Side-chain choices for an antibody against EspC

An aspartate, ringed by an antibody light-chain loop, stands out in this largely helical site on EspC, an excreted virulence factor from Actinomycetes. All structures and effects below come from a computational model, so they are plausible predictions that no measurement has checked.

Target sequence: MSRASSLAAAADYLSEAVRGLAGAARLLDHAGVLGGADSARDLHGRAESLHTDISLAASVAHRAERPEFYDESGRWVGRTDGTEKS

Starting antibody Fv: VH: QVQLVQSGAEVKKPGSSVKVSCKASGGTLSGPYVHWVRQAPGQGLEWMGIIRIGKDLKYYNQRFKGRVTITADESTSTAYMELSSLRSEDTAVYYCARVSDYSEAPIILNVWGQGTLVTVSS VL: DIVMTQTPLSLSVTPGQPASISCRSSQSLLTHTGYNRLHWYLQKPGQSPQLLIYEASNRASGVPDRFSGSGSGTDFTLKISRVEAEDVGVYYCMQTKLFPFTFGQGTKLEIK

The two are predicted to dock like this:
Amino acid sequence: MSRASSLAAAADYLSEAVRGLAGAARLLDHAGVLGGADSARDLHGRAESLHTDISLAASVAHRAERPEFYDESGRWVGRTDGTEKS
Amino acid sequence: QVQLVQSGAEVKKPGSSVKVSCKASGGTLSGPYVHWVRQAPGQGLEWMGIIRIGKDLKYYNQRFKGRVTITADESTSTAYMELSSLRSEDTAVYYCARVSDYSEAPIILNVWGQGTLVTVSS
Amino acid sequence: DIVMTQTPLSLSVTPGQPASISCRSSQSLLTHTGYNRLHWYLQKPGQSPQLLIYEASNRASGVPDRFSGSGSGTDFTLKISRVEAEDVGVYYCMQTKLFPFTFGQGTKLEIK
């Protein structure tokens, strides 16, 4: 598994954390658990930031590791599912 | 709710530079990333780049070939986009945008500035 | 760069009638966890874009239930079950799977 593929997969799982923390914060607010809601919102912000950091790193790594997947104008010419050509 | 307030409209000559500001105001100071998007008159939206406030981490759309510089000042919660070597086709509304504080998905741009018209004419 | 293609580019609809807008991507927007990095925006005349649908099918906060999104992978659809006068504007799909992010060309919706 390439570095770019690992980073992309990690970002995908971090987006699940973002989704879960947003839901938790919303439900804790509804239940009146304000300290818990505030904590969930803080974790949400951190997860969002980490997701974006890792997503950016994945794109940079993919371009650096596999220049053959991009044409001279920078357009993606790889497989539709983002996997490496064999 | 956080609002993004941008600097006012500008008229520029070809070959010059423009620097547009985007300040977060109201609500909780937002997450660390600000995106820039532009729209030429009667045309679609074009993503220009992103900056992480506080870490000077950036990514630019290659279409601008180093003419774009995005910076930020964490102490004032303000991001800047500078476009140099202006051409008439750079005439556009320039937007800043970000993810809201409680977004249900990452990188969904649901907070937008009001836009800054930059007109490049001889 | 991922290319996003919208059809139609212009749509004229009688109030109360449905509307449908297609968006196709040059590569799959589906993540390892089964979500699509595809979002829909509405830009009303003279306004900034506003989020309508995120991750292909989820309505953003405050968006009426007459808006719905569907599709996966490379083919996506935005539907308006009953068009109202306030729905006038330009609709954009946007991918956030791979930097640089890209938009479709836009679909202008007008009322007959």

H: and L: mark the antibody's heavy and light chains, and residues without a prefix belong to EspC. Numbering is sequential along each chain. Each mutant is built on and compared with the template, the best design so far.

1. Problem: H:V99, in CDR-H3, only grazes E48. What does H:V99H do? Solution: It is predicted to be harmless, and the template stays. Histidine merely brushes E48 and T52, which suggests that the larger ring finds little to hold.

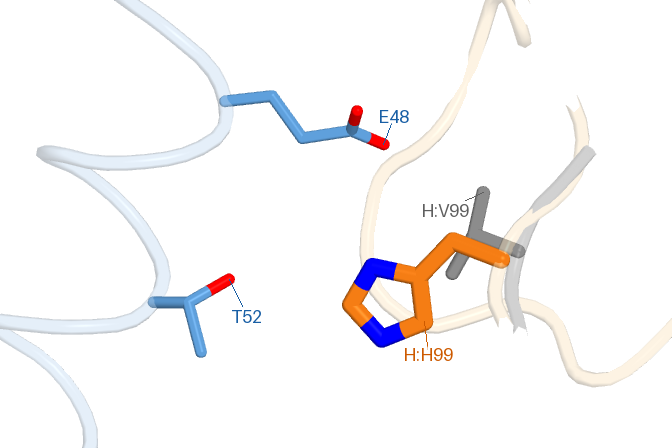
H:V99H near E48 and T52, with the old binder laid onto the new pose, the old side chain gray, the new one orange and target residues blue. Each close-up shows one of several predicted models, with close polar atoms joined by dashes; some don't hold up in repeat predictions, and the text doesn't count them.

2. Problem: H:L57 in CDR-H2 rests on L56, while L:K97 in CDR-L3 has no stable target partner. How does H:L57T + L:K97R fare? Solution: Predicted affinity rises, and this becomes the template. Threonine skims D53 and L56, while arginine forms a salt bridge with D12. Arginine's longer reach may explain the gain, though neither substitution is tested alone.

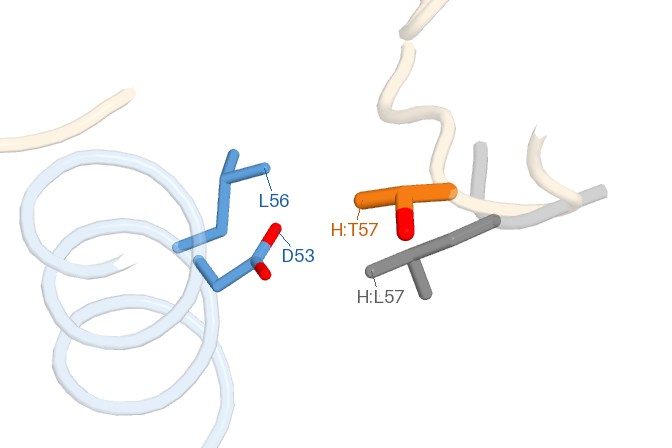
H:L57T beside D53 and L56.

3. Problem: H:V99 now lies against E48, L:H32 in CDR-L1 contacts D12, and L:E55 in CDR-L2 pairs with R19. What follows from H:V99Y + L:H32F + L:E55D? Solution: Predicted affinity falls. Tyrosine still meets E48 and phenylalanine covers A8, A9 and D12, but aspartate loses the R19 salt bridge. Its shorter side chain is one plausible cause.

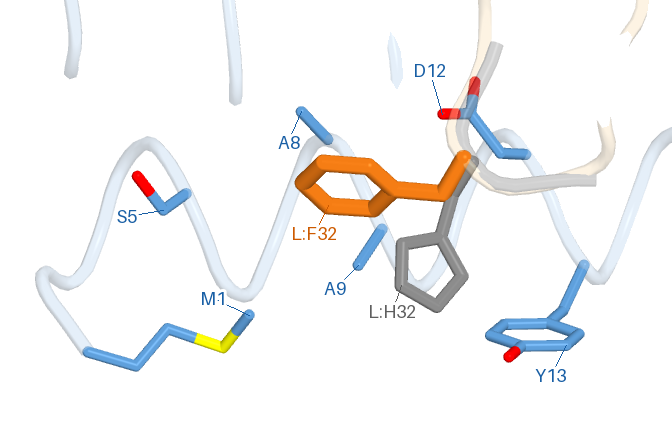
L:H32F with A8, A9, D12 and their neighbours.

4. Problem: L:R37, in CDR-L1, hydrogen-bonds to H51. What is the effect of L:R37I? Solution: The substitution is predicted to diminish binding. Isoleucine hardly reaches R19 and offers no side-chain hydrogen bond. Mutant 1 loses the H51 bond without penalty, so arginine's overall length and polarity probably matter more than that bond.

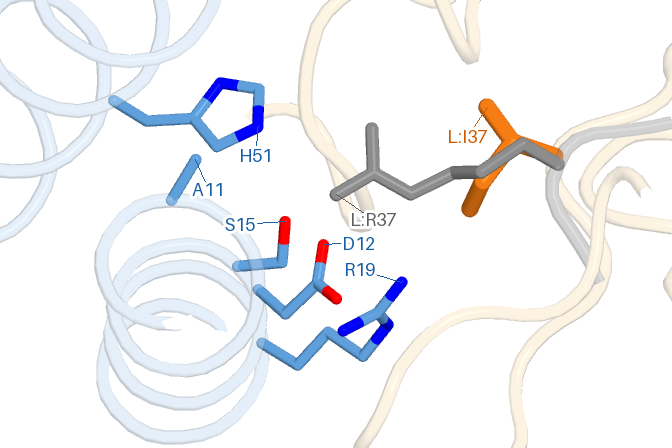
L:R37I among D12, S15, R19 and H51.

5. Problem: H:P106, in CDR-H3, sits against S15, V18 and H51. What happens with H:P106V? Solution: It is predicted to boost binding and joins the template. Valine meets the same residues, so its contacts do not explain the gain. It may fit more snugly or let the loop relax; elsewhere, L:R37 gains a hydrogen bond to S15.

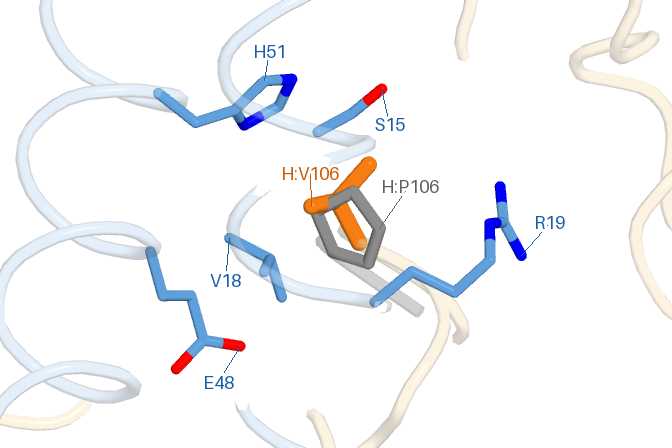
H:P106V beside S15, V18 and H51.

6. Problem: L:H32 lies against A9 and D12 and hydrogen-bonds to the latter. How does L:H32K compare? Solution: Predicted affinity holds about level, and the template is unchanged. Lysine keeps the packing and the backbone hydrogen bond to D12, suggesting that histidine's additional bond is dispensable.

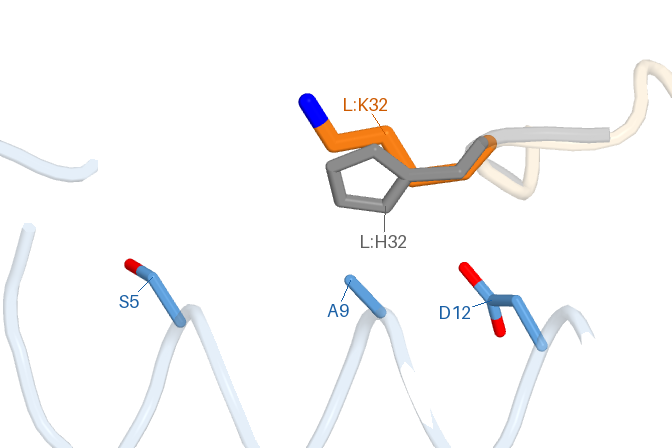
L:H32K near S5, A9 and D12.

7. Problem: H:V106 touches S15, V18 and H51, L:H32 touches A9 and D12, and L:R37 bonds with D12 and S15. What does H:V106L + L:H32M + L:R37Y do? Solution: Predicted affinity falls sharply. Leucine and methionine preserve the packing partners and tyrosine bonds to S15, but the L:R37 salt bridge to D12 disappears and the antibody shifts. Added bulk and lost charge may both contribute.

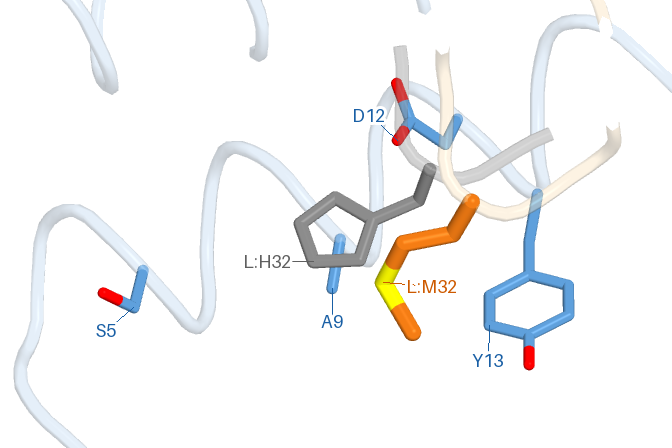
L:H32M near S5, A9, D12 and Y13.

8. Problem: In CDR-H3, H:V99 grazes E48 and H:Y102 leans on R41. What comes of H:V99K + H:Y102D? Solution: The pair is predicted to be harmful. Lysine gains a salt bridge to E48, but aspartate finds no lasting partner and H:S103 loses its backbone hydrogen bond to H44. Disturbing the loop may outweigh the new charge pair.

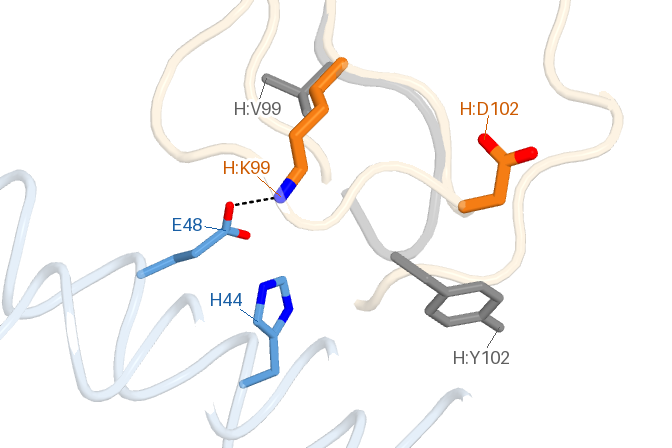
H:V99K + H:Y102D near H44 and E48, with the old binder laid onto the new pose.

9. Problem: H:S103 makes a backbone hydrogen bond to H44, and L:L98 in CDR-L3 rests on S59 and H62. How does H:S103D + L:L98N fare? Solution: It is predicted to diminish binding greatly. Aspartate only brushes A22 and H44, and asparagine makes no consistent contact. The lost bond, the lost leucine packing or both could be responsible.

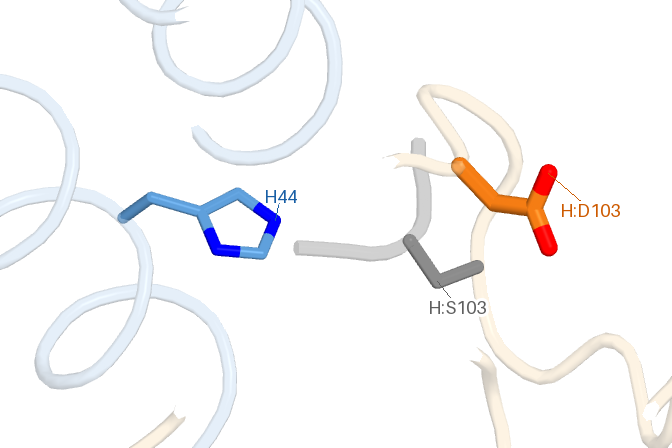
H:S103D beside H44.

10. Problem: H:T57 now hydrogen-bonds to D53, H:V99 skims E48, and L:L98 covers S59 and H62. What about H:T57N + H:V99R + L:L98N? Solution: Predicted affinity falls steeply. H:N57 keeps the D53 bond and H:R99 bonds with H44 and E48, but L:N98 disengages. As in mutant 9, the leucine packing and the H:S103 backbone bond both vanish, making either loss a suspect.

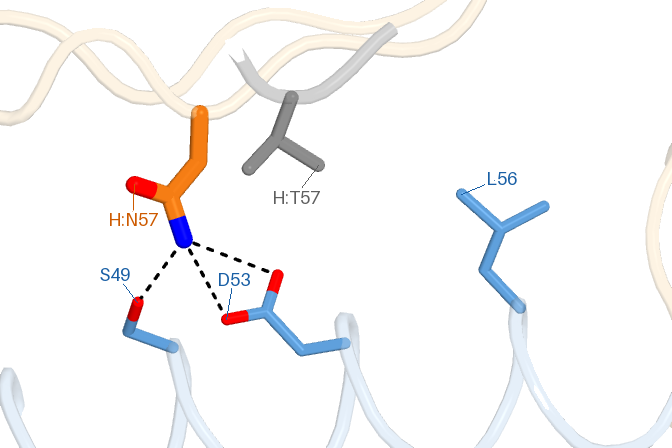
H:T57N near S49, D53 and L56.

11. Problem: H:Y33 in CDR-H1 lies on S49 and T52 and hydrogen-bonds to D53 and the S49 backbone. H:V106 meets S15, V18 and H51, and L:L98 meets S59 and H62. What does H:Y33F + H:V106T + L:L98H do? Solution: It is predicted to be very harmful. Threonine keeps valine's partners, but phenylalanine packs without hydrogen bonds and histidine loses hold of the target. The missing hydroxyl and leucine may share the blame.

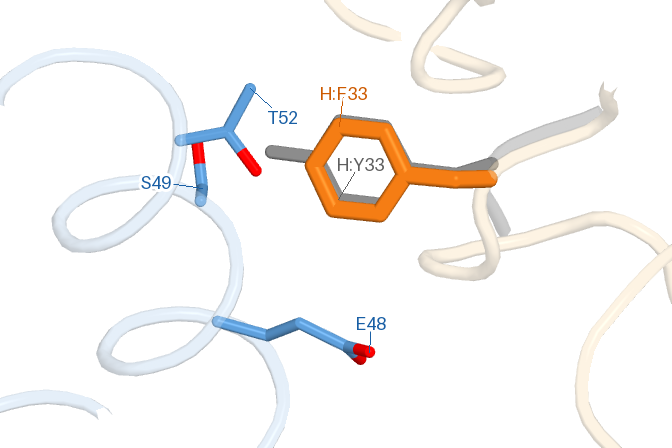
H:Y33F near E48, S49 and T52, with the old binder laid onto the new pose.

12. Problem: L:T33 in CDR-L1 nestles against D12, Y13 and E16, hydrogen-bonding to E16, while L:R97 pairs with D12. What follows from L:T33D + L:R97H? Solution: Predicted affinity falls. Aspartate brings negative charge close to D12 and E16, and histidine gives up the salt bridge. Both substitutions seem poorly matched to this acidic patch.

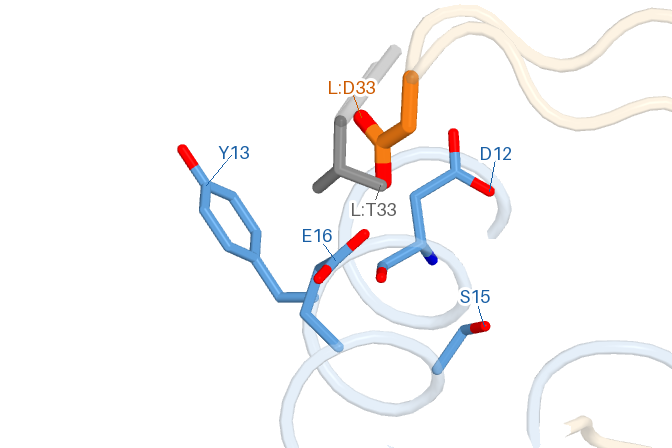
L:T33D among D12, Y13, S15 and E16.

13. Problem: H:V106 contacts S15, V18 and H51, L:Y35 in CDR-L1 lies along E16 and R19, and L:R37 bonds with D12 and S15. How does H:V106T + L:Y35F + L:R37L compare? Solution: It is predicted to diminish binding severely. Threonine hydrogen-bonds to S15 and phenylalanine retains tyrosine's packing, but leucine has no steady partner. Losing arginine probably contributes, as in mutant 4.

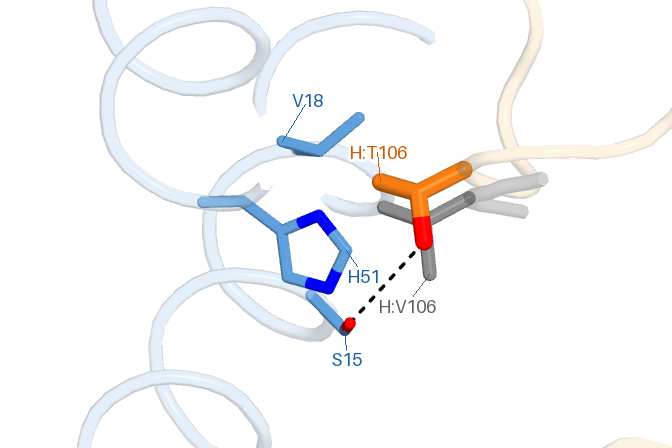
H:V106T beside S15, V18 and H51.

14. Problem: H:V106 sits among S15, V18 and H51, and L:R97 forms a salt bridge with D12. What happens with H:V106F + L:R97G? Solution: Predicted affinity falls a long way. Phenylalanine retains only H51, glycine loses D12, and the antibody changes position. The ring may be too large here, though its effect cannot be separated from the lost charge.

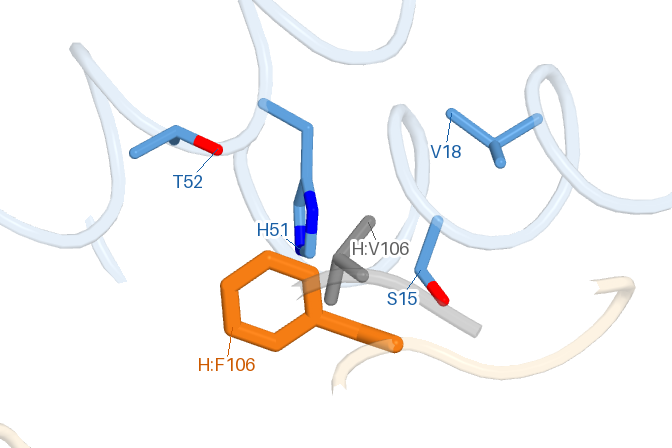
H:V106F near S15, V18, H51 and T52.

15. Problem: H:Y33 engages S49, T52 and D53, H:R52 in CDR-H2 hydrogen-bonds to S49, and L:Y35 rests on E16 and R19. What does H:Y33A + H:R52F + L:Y35E do? Solution: The combination is predicted to be highly harmful. Phenylalanine settles on E48, S49 and T52, but alanine loses tyrosine's contacts and glutamate sits near E16. Lost hydrogen bonds and charge repulsion are likely costs.

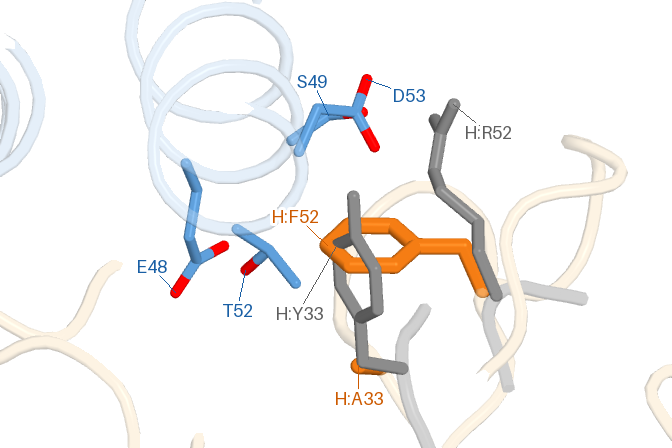
H:Y33A + H:R52F with E48, S49, T52 and D53.

16. Problem: H:R52 offers S49 a hydrogen bond. What is the effect of H:R52M alone? Solution: It is predicted to be harmless, and the template keeps arginine. Methionine lies against S49, while H:K55 gains a salt bridge to D53. These contacts may compensate for the lost bond.

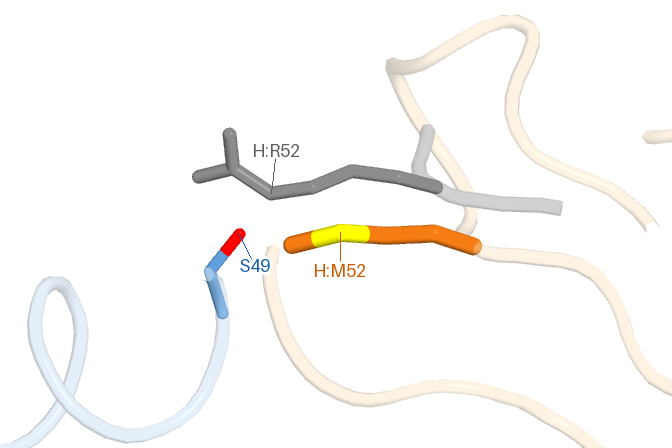
H:R52M beside S49.

17. Problem: H:Y33 bonds with S49 and D53, H:V106 touches S15, V18 and H51, and L:Q27 in CDR-L1 leans on W76. How does H:Y33R + H:V106I + L:Q27S fare? Solution: Predicted affinity falls sharply. Arginine bonds with E48 and T52, isoleucine trades S15 for E48, and serine stays on W76. The new E48 contacts apparently cannot replace those given up.

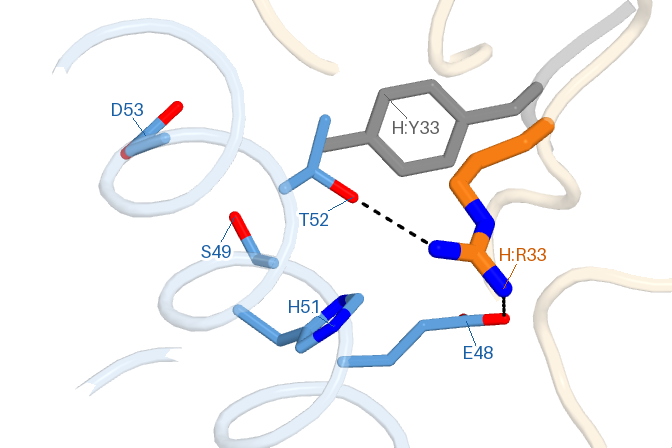
H:Y33R among E48, S49, T52 and D53.

18. Problem: H:P32 in CDR-H1 has no stable contact in the template, H:Y102 leans on R41, and L:Y35 lies along E16 and R19. What comes of H:P32K + H:Y102G + L:Y35R? Solution: It is predicted to be helpful and becomes the template. Lysine grazes G45 and E48, and glycine brushes A22 and H44. Arginine keeps tyrosine's packing and adds a salt bridge to E16, despite nearby R19. That bridge may help, as may a restored one between H:R52 and D53, but no substitution can be credited alone.

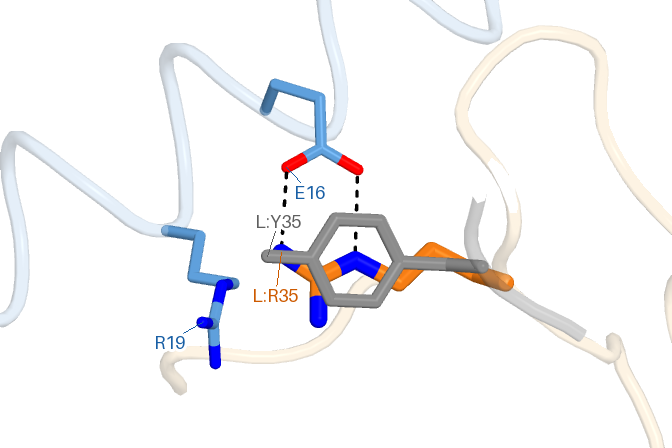
L:Y35R beside E16 and R19.

Mutant 18 is the best design overall, with predicted binding far better than that of the start. It carries H:P32K + H:L57T + H:Y102G + H:P106V + L:Y35R + L:K97R.

Final sequence: VH: QVQLVQSGAEVKKPGSSVKVSCKASGGTLSGKYVHWVRQAPGQGLEWMGIIRIGKDTKYYNQRFKGRVTITADESTSTAYMELSSLRSEDTAVYYCARVSDGSEAVIILNVWGQGTLVTVSS VL: DIVMTQTPLSLSVTPGQPASISCRSSQSLLTHTGRNRLHWYLQKPGQSPQLLIYEASNRASGVPDRFSGSGSGTDFTLKISRVEAEDVGVYYCMQTRLFPFTFGQGTKLEIK

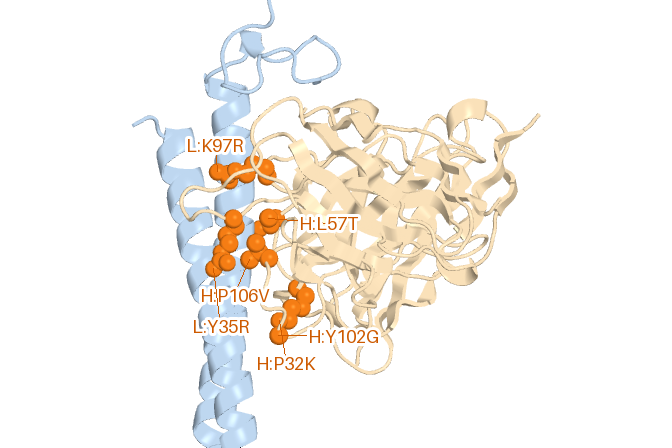
The whole final complex, with EspC pale blue, the antibody pale orange and side chains that differ from the start as orange spheres.

Against EspC, the predictions favor positive and polar side chains along the acidic helix face: L:R97 at D12, L:R35 and L:T33 at E16, and L:R37 at S15. They favor a compact valine, H:V106, against S15, V18 and H51. Along the stretch from S49 to H62, they support keeping the ring and hydroxyl of H:Y33 and the nonpolar L:L98, alongside the untested aromatic contacts of H:Y59 and L:F99. Of these preferences, only H:V106 and L:R37 rest on single substitutions. H:R52, H:V99 and L:H32 each tolerate an alternative.

The predicted choices to avoid are acidic side chains near D12 and E16, nonpolar replacements for L:R37, and probably extra bulk at H:V106. Mutants that break the L:E55 salt bridge to R19 or the H:S103 backbone bond to H44 also fare poorly, and a new salt bridge to E48 is not predicted to make up for established contacts that are lost.